# A nanobody interface on a PilZ domain-containing protein

A phenylalanine on the target's N-terminal loop marks one edge of a site that extends across strands bearing aromatic, aliphatic and charged side chains. The target was a PilZ domain-containing protein from Cytophagales, possibly a single domain of it, and the binder was a nanobody. All structures and changes in binding were computed, not measured.

Target sequence: MSFPTGGFFNIEKVVEIPYNLEYGGFRRLLLTGRVDFGIVKMGDILCIPLKSGMHYHQRIHGIQLMRDQLNEATPDNNTVSLVFRSPEVKTEDIKTDLAYVMPLAY

Starting nanobody: QVQLVESGGGLVQAGGSLRLSCAASGSTSSINFMGWYRQAPGKQRDFLAVIDREGNTYYADSVKGRFTISRDNAKNTAYLQMNSLKVEDTAVYYCAAVNLGPPYARYWGQGTQVTVSS

Folding the sequences together gives this model.
């Protein structure tokens, strides 16, 4: 069975924004990269590859292009950052490789 | 462990056609997708096309209508047929294979040069 047509996101950089008074004092994980194909939307659950070979799943809380917030990203947006709040994994455990939107069940 | 070997690159005049091949060997039964990327000097690697085990395909808008990805499951080989080639198609073309896992792995070929002359 093929995967649904949800988005495939090629992770190029992993950044953690730690607690900082200038940013409101909570942790954020930013995955910077490009959508290879499909559409990545706000609220999608992204399957993120770990260096261990396992996946980490988390809902997308933001999509940023420079200073702008987007509701979705496609290949046409070029490089964007996917934002996740309160990550449950360390940034060094994330593999800078292909992530994908978790398929919806029918 | 998967090994990928690209072939079929070379010099071609604008408007011409070229067919790339990517032969996969090793643990190939675990591959979910095979795809093609390219990278021109000084530029980011760009996605071109991907094909799954069932033959479903997706293309970057820049090559849709000109490039066709296909696969021969018996030979564990993916192909990229490139038609109506333009000078801006000049790049190193890379084959990729993805096992979504667990464990996750993406494998790359060594790349093959395609040069389109006007």
């Amino acid at each position: 069975m093929s995967f649904p047509t949800g988005g495939f996101f090629n992770i190029e950089k992993v950044v953690e924004i730690p607690y900082n008074l200038e940013y409101g004092g909570f942790r954020r994980l930013l995955l910077t990269g490009r959508v290879d194909f499909g559409i990545v939307k706000m609220g999608d659950i992204l399957c993120i590859p770990l260096k261990s070979g396992m996946h980490y799943h988390q809902r997308i809380h933001g999509i940023q292009l420079m200073r702008d917030q987007l509701n979705e990203a496609t290949p046409d947006n070029n490089t964007v950052s996917l934002v996740f709040r309160s990550p449950e994994v360390k940034t060094e455990d994330i593999k800078t490789d292909l992530a994908y939107v978790m398929p919806l069940a029918y | 462990q998967v090994q990928l070997v690209e072939s079929g690159g070379g010099l071609v005049q604008a408007g011409g056609s070229l067919r790339l091949s990517c032969a996969a060997s090793g643990s190939t039964s675990s591959i979910n997708f095979m795809g093609w990327y390219r990278q021109a000097p000084g530029k980011q690697r760009d996605f071109l096309a991907v094909i799954d085990r069932e033959g479903n395909t997706y293309y970057a808008d820049s090559v849709k209508g000109r490039f066709t990805i296909s696969r021969d499951n018996a030979k564990n080989t993916a192909y990229l047929q490139m038609n109506s080639l333009k000078v801006e198609d000049t790049a190193v073309y890379y084959c990729a294979a993805v096992n979504l896992g667990p464990p996750y792995a993406r494998y790359w070929g060594q790349g093959t040069q395609v040069t389109v002359s006007s």

Residues were numbered sequentially along each chain, without an antibody numbering scheme. Every swap was made in the binder, on the running best.

## The CDR3 and CDR2 contacts

The first variant was Arg106Gly, in CDR3, where the arginine had hydrogen-bonded to target Asn10 and formed a salt bridge with target Asp97. Predicted affinity was essentially unchanged, and the starting design was kept. The binder shifted, leaving glycine barely in contact while binder Val98 and Trp108 met target Tyr100 and Leu98, respectively, which may have offset the loss.

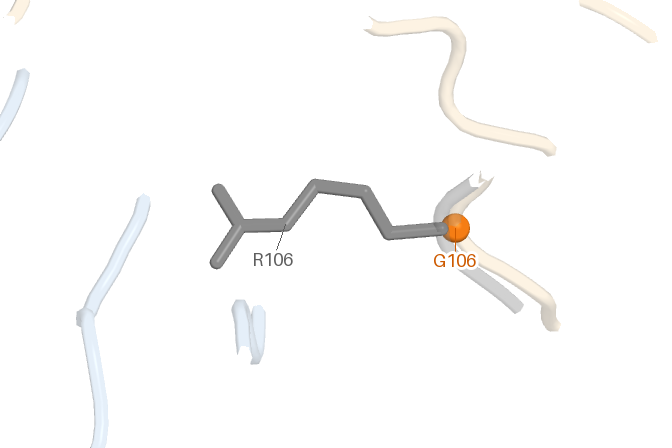
Arg106Gly, with the old side chain in gray and the new residue in orange; target residues, blue in the close-ups, are too distant to be drawn here. Only one of the repeated predictions is pictured each time, with dashes for its possible hydrogen bonds; the discussion ignores those that don't recur across predictions.

Tyr58Gln replaced a CDR2 ring that lay against target Phe37. Predicted affinity rose, and this became the running best. In a shifted pose, glutamine packed against target Phe3 and Gly38 and hydrogen-bonded to the Gly38 backbone. A slimmer, flexible side chain probably fitted this space more easily.

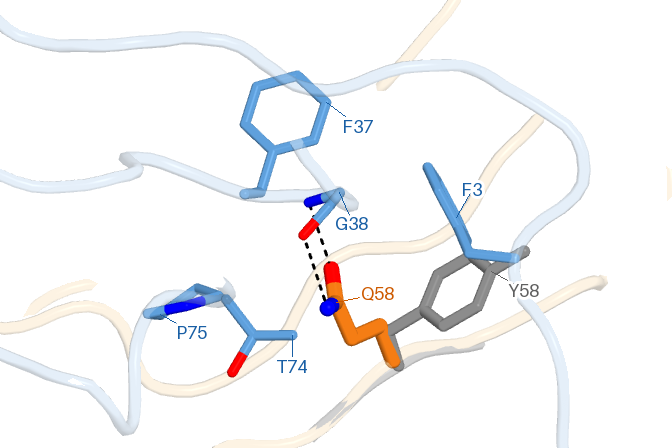
Tyr58Gln with target Phe3, Phe37, Gly38, Thr74 and Pro75.

Tyr104Lys removed a CDR3 ring resting on target Phe8, Leu98 and Tyr100. The variant underperformed badly in silico. No reliable pose emerged, suggesting that a charged chain was a poor substitute on this hydrophobic surface.

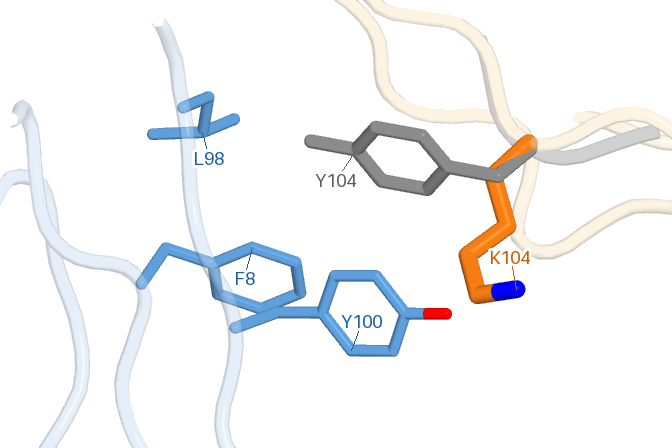
Tyr104Lys, laid onto the earlier pose, with target Phe8, Leu98 and Tyr100.

Tyr59His altered a CDR2 residue that only grazed target Met1 and Asp76. Predicted affinity held level, and the swap was not kept. Histidine made no consistent contact, as might be expected at the rim.

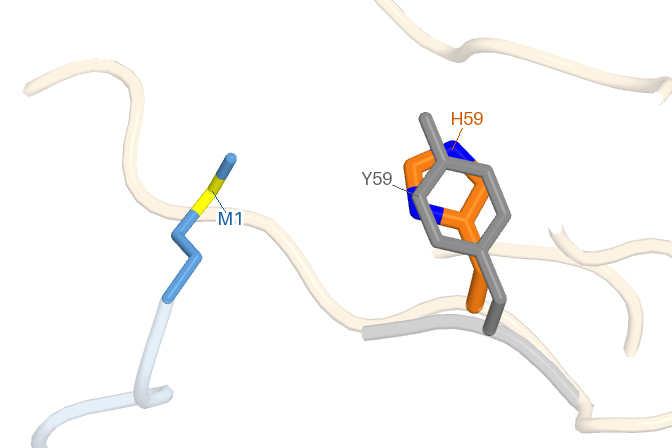
Tyr59His with target Met1.

Nearby, Thr57Leu changed a residue in faint contact with target Met1 and Phe3. It performed much like the running best in silico and was set aside. Leucine only brushed target Phe3, apparently burying little of its added surface.

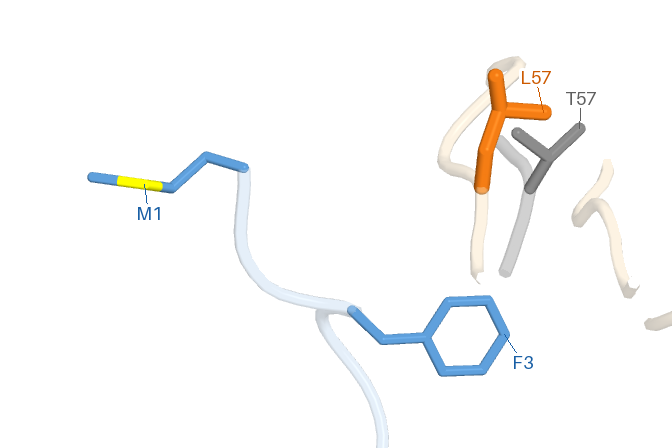
Thr57Leu with target Met1 and Phe3.

Arg106Asn shortened a side chain that now engaged target Asn10, Asp36 and Leu98. Predicted affinity rose sharply, giving a new running best. Asparagine lay against target Asp97 and hydrogen-bonded to the target Leu98 backbone, while a shift brought binder Phe33 onto target Pro4. The short amide may have allowed a seating worth more than the lost salt bridge to Asp36.

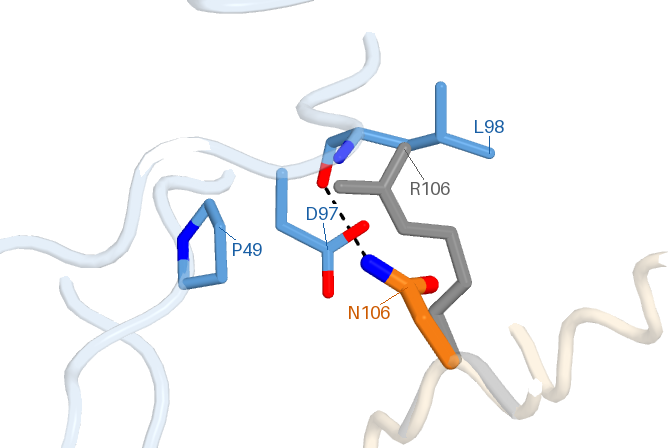
Arg106Asn with target Pro49, Asp97 and Leu98.

Asn99Glu introduced a charge where CDR3 scarcely reached target Tyr100. Predicted affinity barely moved, so asparagine stayed. The new hydrogen bond to target Tyr100 used the binder's backbone, so the carboxylate probably added little.

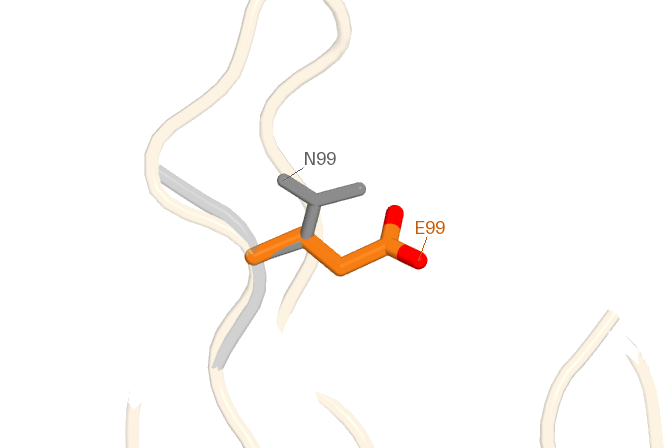
Asn99Glu, with no target residue close enough to be drawn.

## Around the target's N-terminal phenylalanines

Asn56Pro + Val98Ile + Asn106Arg changed residues that touched, in turn, target Phe3, target Phe8, and target Asp97 and Leu98. The combination outperformed the running best in silico and replaced it. Proline covered target Met1, Ser2 and Phe3, and isoleucine bridged target Phe8 and Leu98. Arginine bonded to target Asn10 and Asp97 and packed on Leu98. Broader packing and charge pairing could both have helped, but this variant could not separate them.

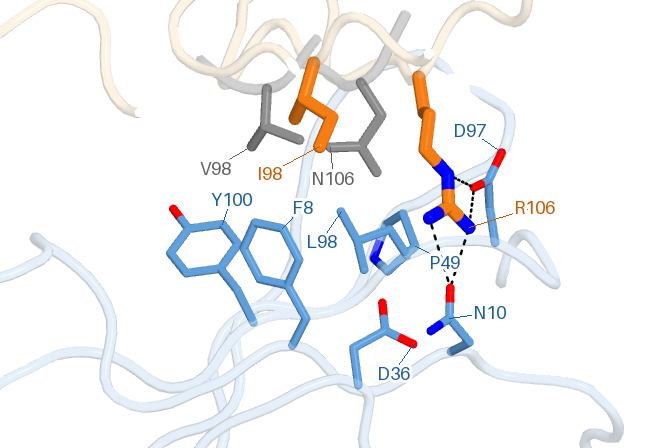
Asn106Arg and Val98Ile with target Phe8, Asn10, Asp36, Pro49, Asp97, Leu98 and Tyr100.

In Phe33Arg + Thr57Leu + Pro103Thr, the original CDR1 phenylalanine had packed on target Phe3, Pro4 and Phe8, while the other two residues skimmed target Phe3 and Gly53, respectively. Predicted affinity fell steeply. The complex could not be modelled with confidence. A charge in the aromatic cluster was a plausible cause, although it was not isolated.

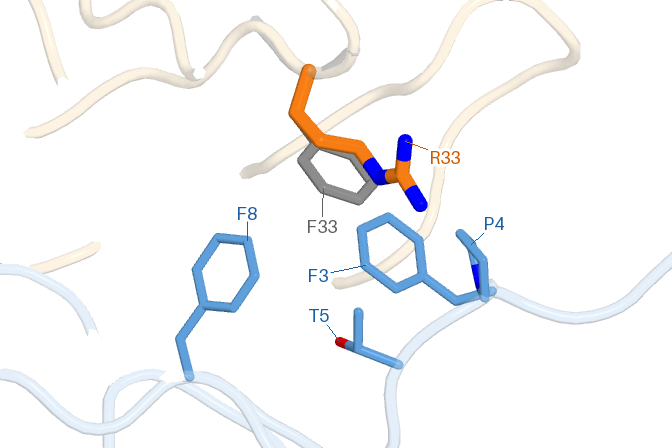
Phe33Arg, laid onto the earlier pose, with target Phe3, Pro4, Thr5 and Phe8.

Phe33Tyr added only a hydroxyl to that ring among target Phe3, Pro4 and Phe8. This variant underperformed by a wide margin in silico. Tyrosine retained only target Phe8, and binder Asp52 lost target Pro4. The cluster seemed to lack room or a polar partner for the hydroxyl.

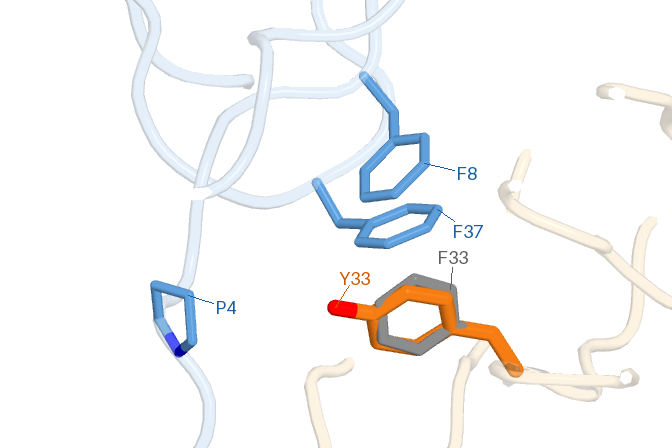
Phe33Tyr with target Pro4, Phe8 and Phe37.

## CDR3 along the target's C-terminal strand

Tyr104Arg replaced a residue that now packed on target Pro49 and Tyr100 and hydrogen-bonded to the backbones of target Gly53 and Leu98. A large fall in predicted affinity followed. Arginine reached target Cys47, His55 and Tyr100 but lost both backbone bonds. As with lysine, a long cation apparently could not stand in for a ring.

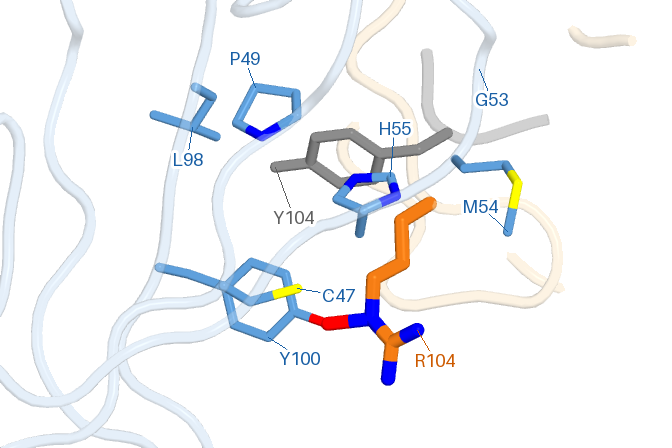
Tyr104Arg with target Cys47, Pro49, Gly53, Met54, His55, Leu98 and Tyr100.

Arg106Leu put a hydrocarbon in place of the group that engaged target Asn10, Asp97 and Leu98. Predicted affinity fell heavily. Leucine hardly touched target Leu98, and the binder moved, separating its Gln44 from target Arg34. This pose probably relied on polar bonds that leucine could not make.

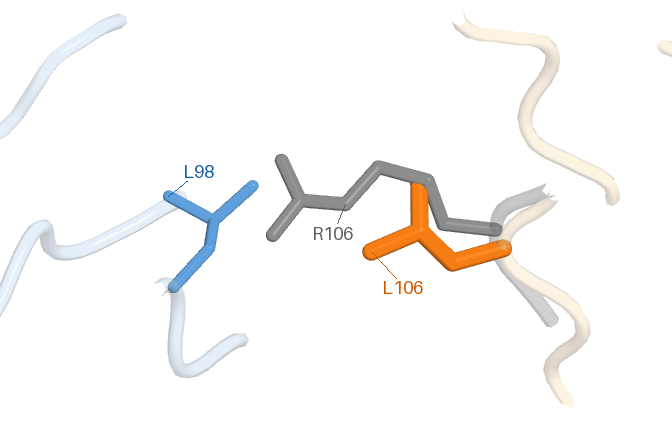
Arg106Leu with target Leu98.

Arg106Gln offered a neutral polar group in place of the same contacts with target Asn10, Asp97 and Leu98. It strongly underperformed the running best in silico. Glutamine touched target Asp97 with neither arginine's salt bridge nor asparagine's backbone bond. Since glycine had been tolerated earlier, the needs of this position appeared to depend on the surrounding design.

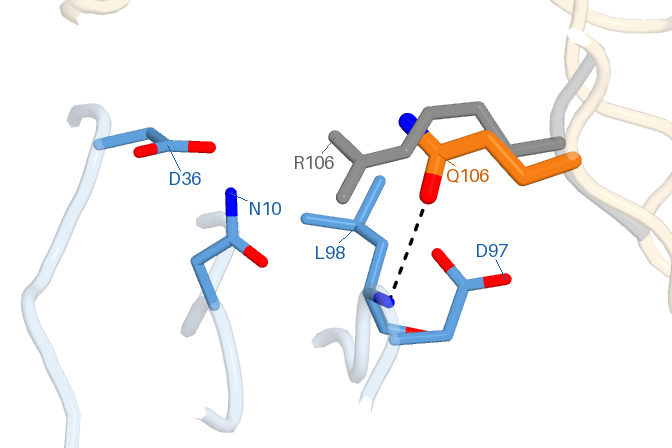
Arg106Gln with target Asn10, Asp36, Asp97 and Leu98.

## CDR2 and CDR3 across the site

Pro56Asn restored the original residue where proline covered target Met1, Ser2 and Phe3. Predicted affinity fell markedly. Asparagine kept only target Phe3, and binder Phe33 and Asp52 both lost target Pro4. This reversal isolated a contribution from proline, which may have stiffened CDR2 against the target's N terminus.

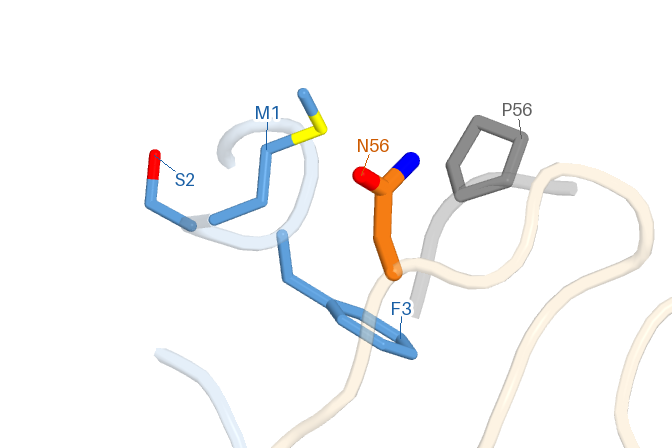
Pro56Asn with target Met1, Ser2 and Phe3.

Val50Lys + Asp52Ser + Arg106His altered a valine among target Phe3, Phe8 and Phe37, an aspartate against target Phe3 and Pro4, and the arginine paired with target Asp97. The variant severely underperformed in silico. It yielded no dependable pose. Burying lysine among phenylalanines was likely costly, but any of the swaps could have contributed.

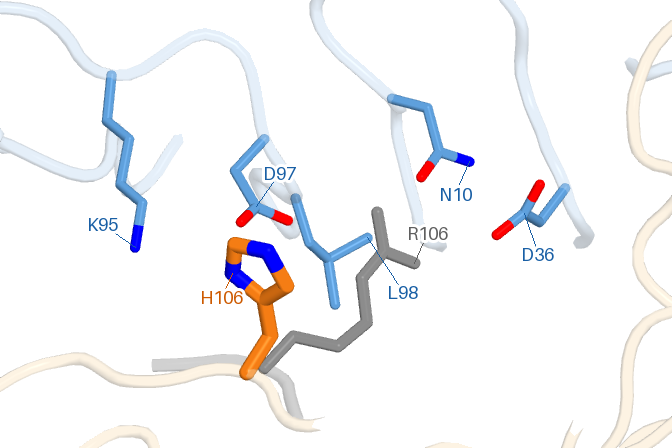
Arg106His, laid onto the earlier pose, with target Asn10, Asp36, Lys95, Asp97 and Leu98.

Tyr104His placed a smaller ring where tyrosine met target Pro49, Gly53, Leu98 and Tyr100. Predicted affinity stayed about the same, and tyrosine was retained. Histidine preserved the packing and both backbone bonds, and also touched target Cys47 and His55. A flat ring able to hydrogen-bond thus seemed sufficient.

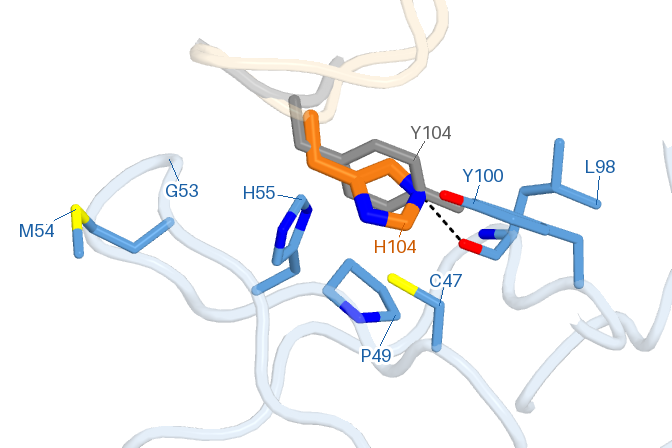
Tyr104His with target Cys47, Pro49, Gly53, Met54, His55, Leu98 and Tyr100.

Gln58Thr + Pro103Gly + Arg106Phe changed a glutamine on target Phe3 and Phe37, a proline grazing target Gly53, and the arginine bonded to target Asn10 and Asp97. Predicted affinity fell a long way. No trustworthy pose was found. Lost polar bonds, a shorter reach or a looser CDR3 might each have been responsible.

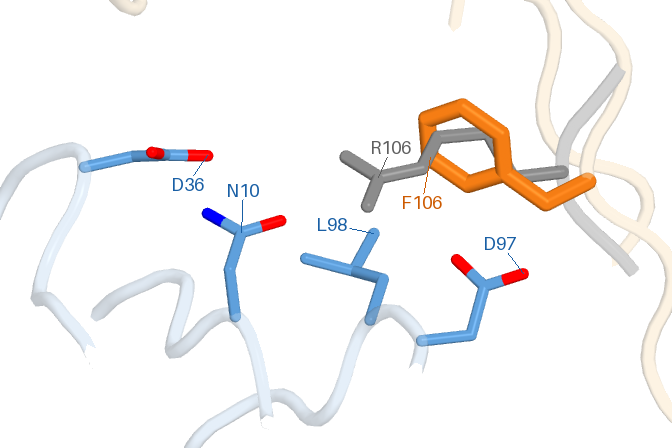
Arg106Phe, laid onto the earlier pose, with target Asn10, Asp36, Asp97 and Leu98.

Gln58Tyr returned the starting residue to the position beside target Phe3 and Phe37. In silico, it underperformed substantially. Tyrosine kept both contacts and added target Pro75, but binder Val50, Asp52 and Pro56 lost target Phe8, Pro4 and Met1, respectively. The ring's bulk probably disturbed its neighbours' packing.

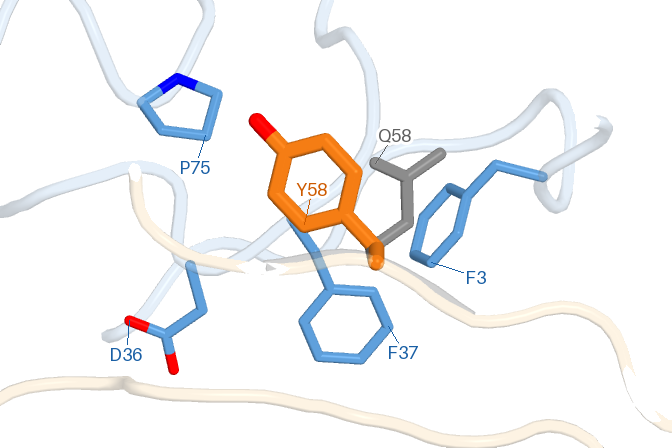
Gln58Tyr with target Phe3, Asp36, Phe37 and Pro75.

Asp52Trp enlarged a small side chain lying against target Phe3 and Pro4. The fall in predicted affinity was large. Tryptophan touched the same residues, while binder Val50 lost target Phe8. Crowding was possible, but the contacts did not fully explain the result.

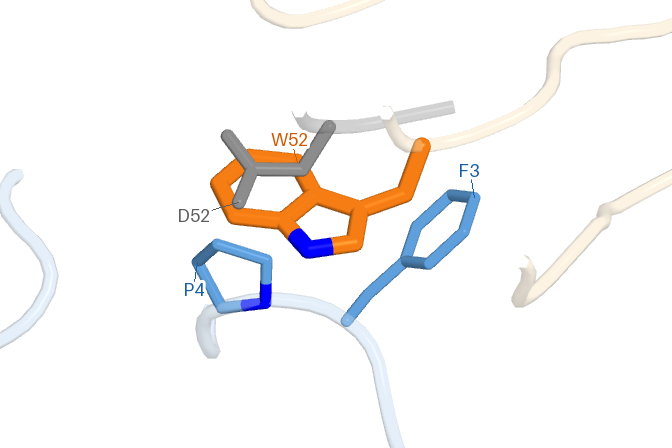
Asp52Trp with target Phe3 and Pro4.

## What the target asks of a binder

The best design overall carried Asn56Pro + Tyr58Gln + Val98Ile, with position 106 back at its original arginine. It far outperformed the starting nanobody in silico, and its interface was modelled with confidence.

Final nanobody: QVQLVESGGGLVQAGGSLRLSCAASGSTSSINFMGWYRQAPGKQRDFLAVIDREGPTQYADSVKGRFTISRDNAKNTAYLQMNSLKVEDTAVYYCAAINLGPPYARYWGQGTQVTVSS

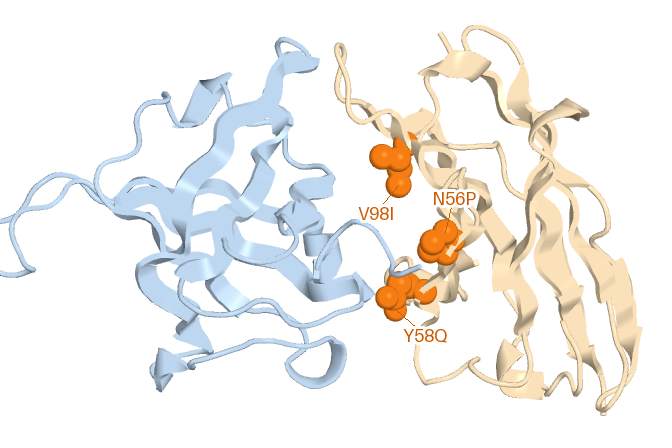
The final complex, with the target in pale blue, the binder in pale orange and side chains differing from the start as orange spheres.

The predictions favored closely fitted packing around target Phe3, Pro4, Phe8 and Phe37. On the binder, this meant phenylalanine at 33, proline at 56, and glutamine over tyrosine at 58. Binder Val50, Asp52 and Ile98 completed the patch, although Val50 and Ile98 were never varied alone. An added hydroxyl at 33 and bulky rings at 52 or 58 were disfavored.

In CDR3, the predictions favored tyrosine or histidine at 104, packed against target Pro49 and Tyr100, and disfavored lysine and arginine there. Position 106 depended on context: asparagine was preferred in an earlier pose, whereas the final pose favored arginine, bonded to target Asn10 and Asp97, over leucine or glutamine.

The binder's framework contributed untested contacts, with Tyr37 and Phe47 against target Asp36, and Gln44 and Asp46 bonded to target Arg34. Single swaps at binder positions 57, 59 and 99, on the rim, offered no clear predicted gain.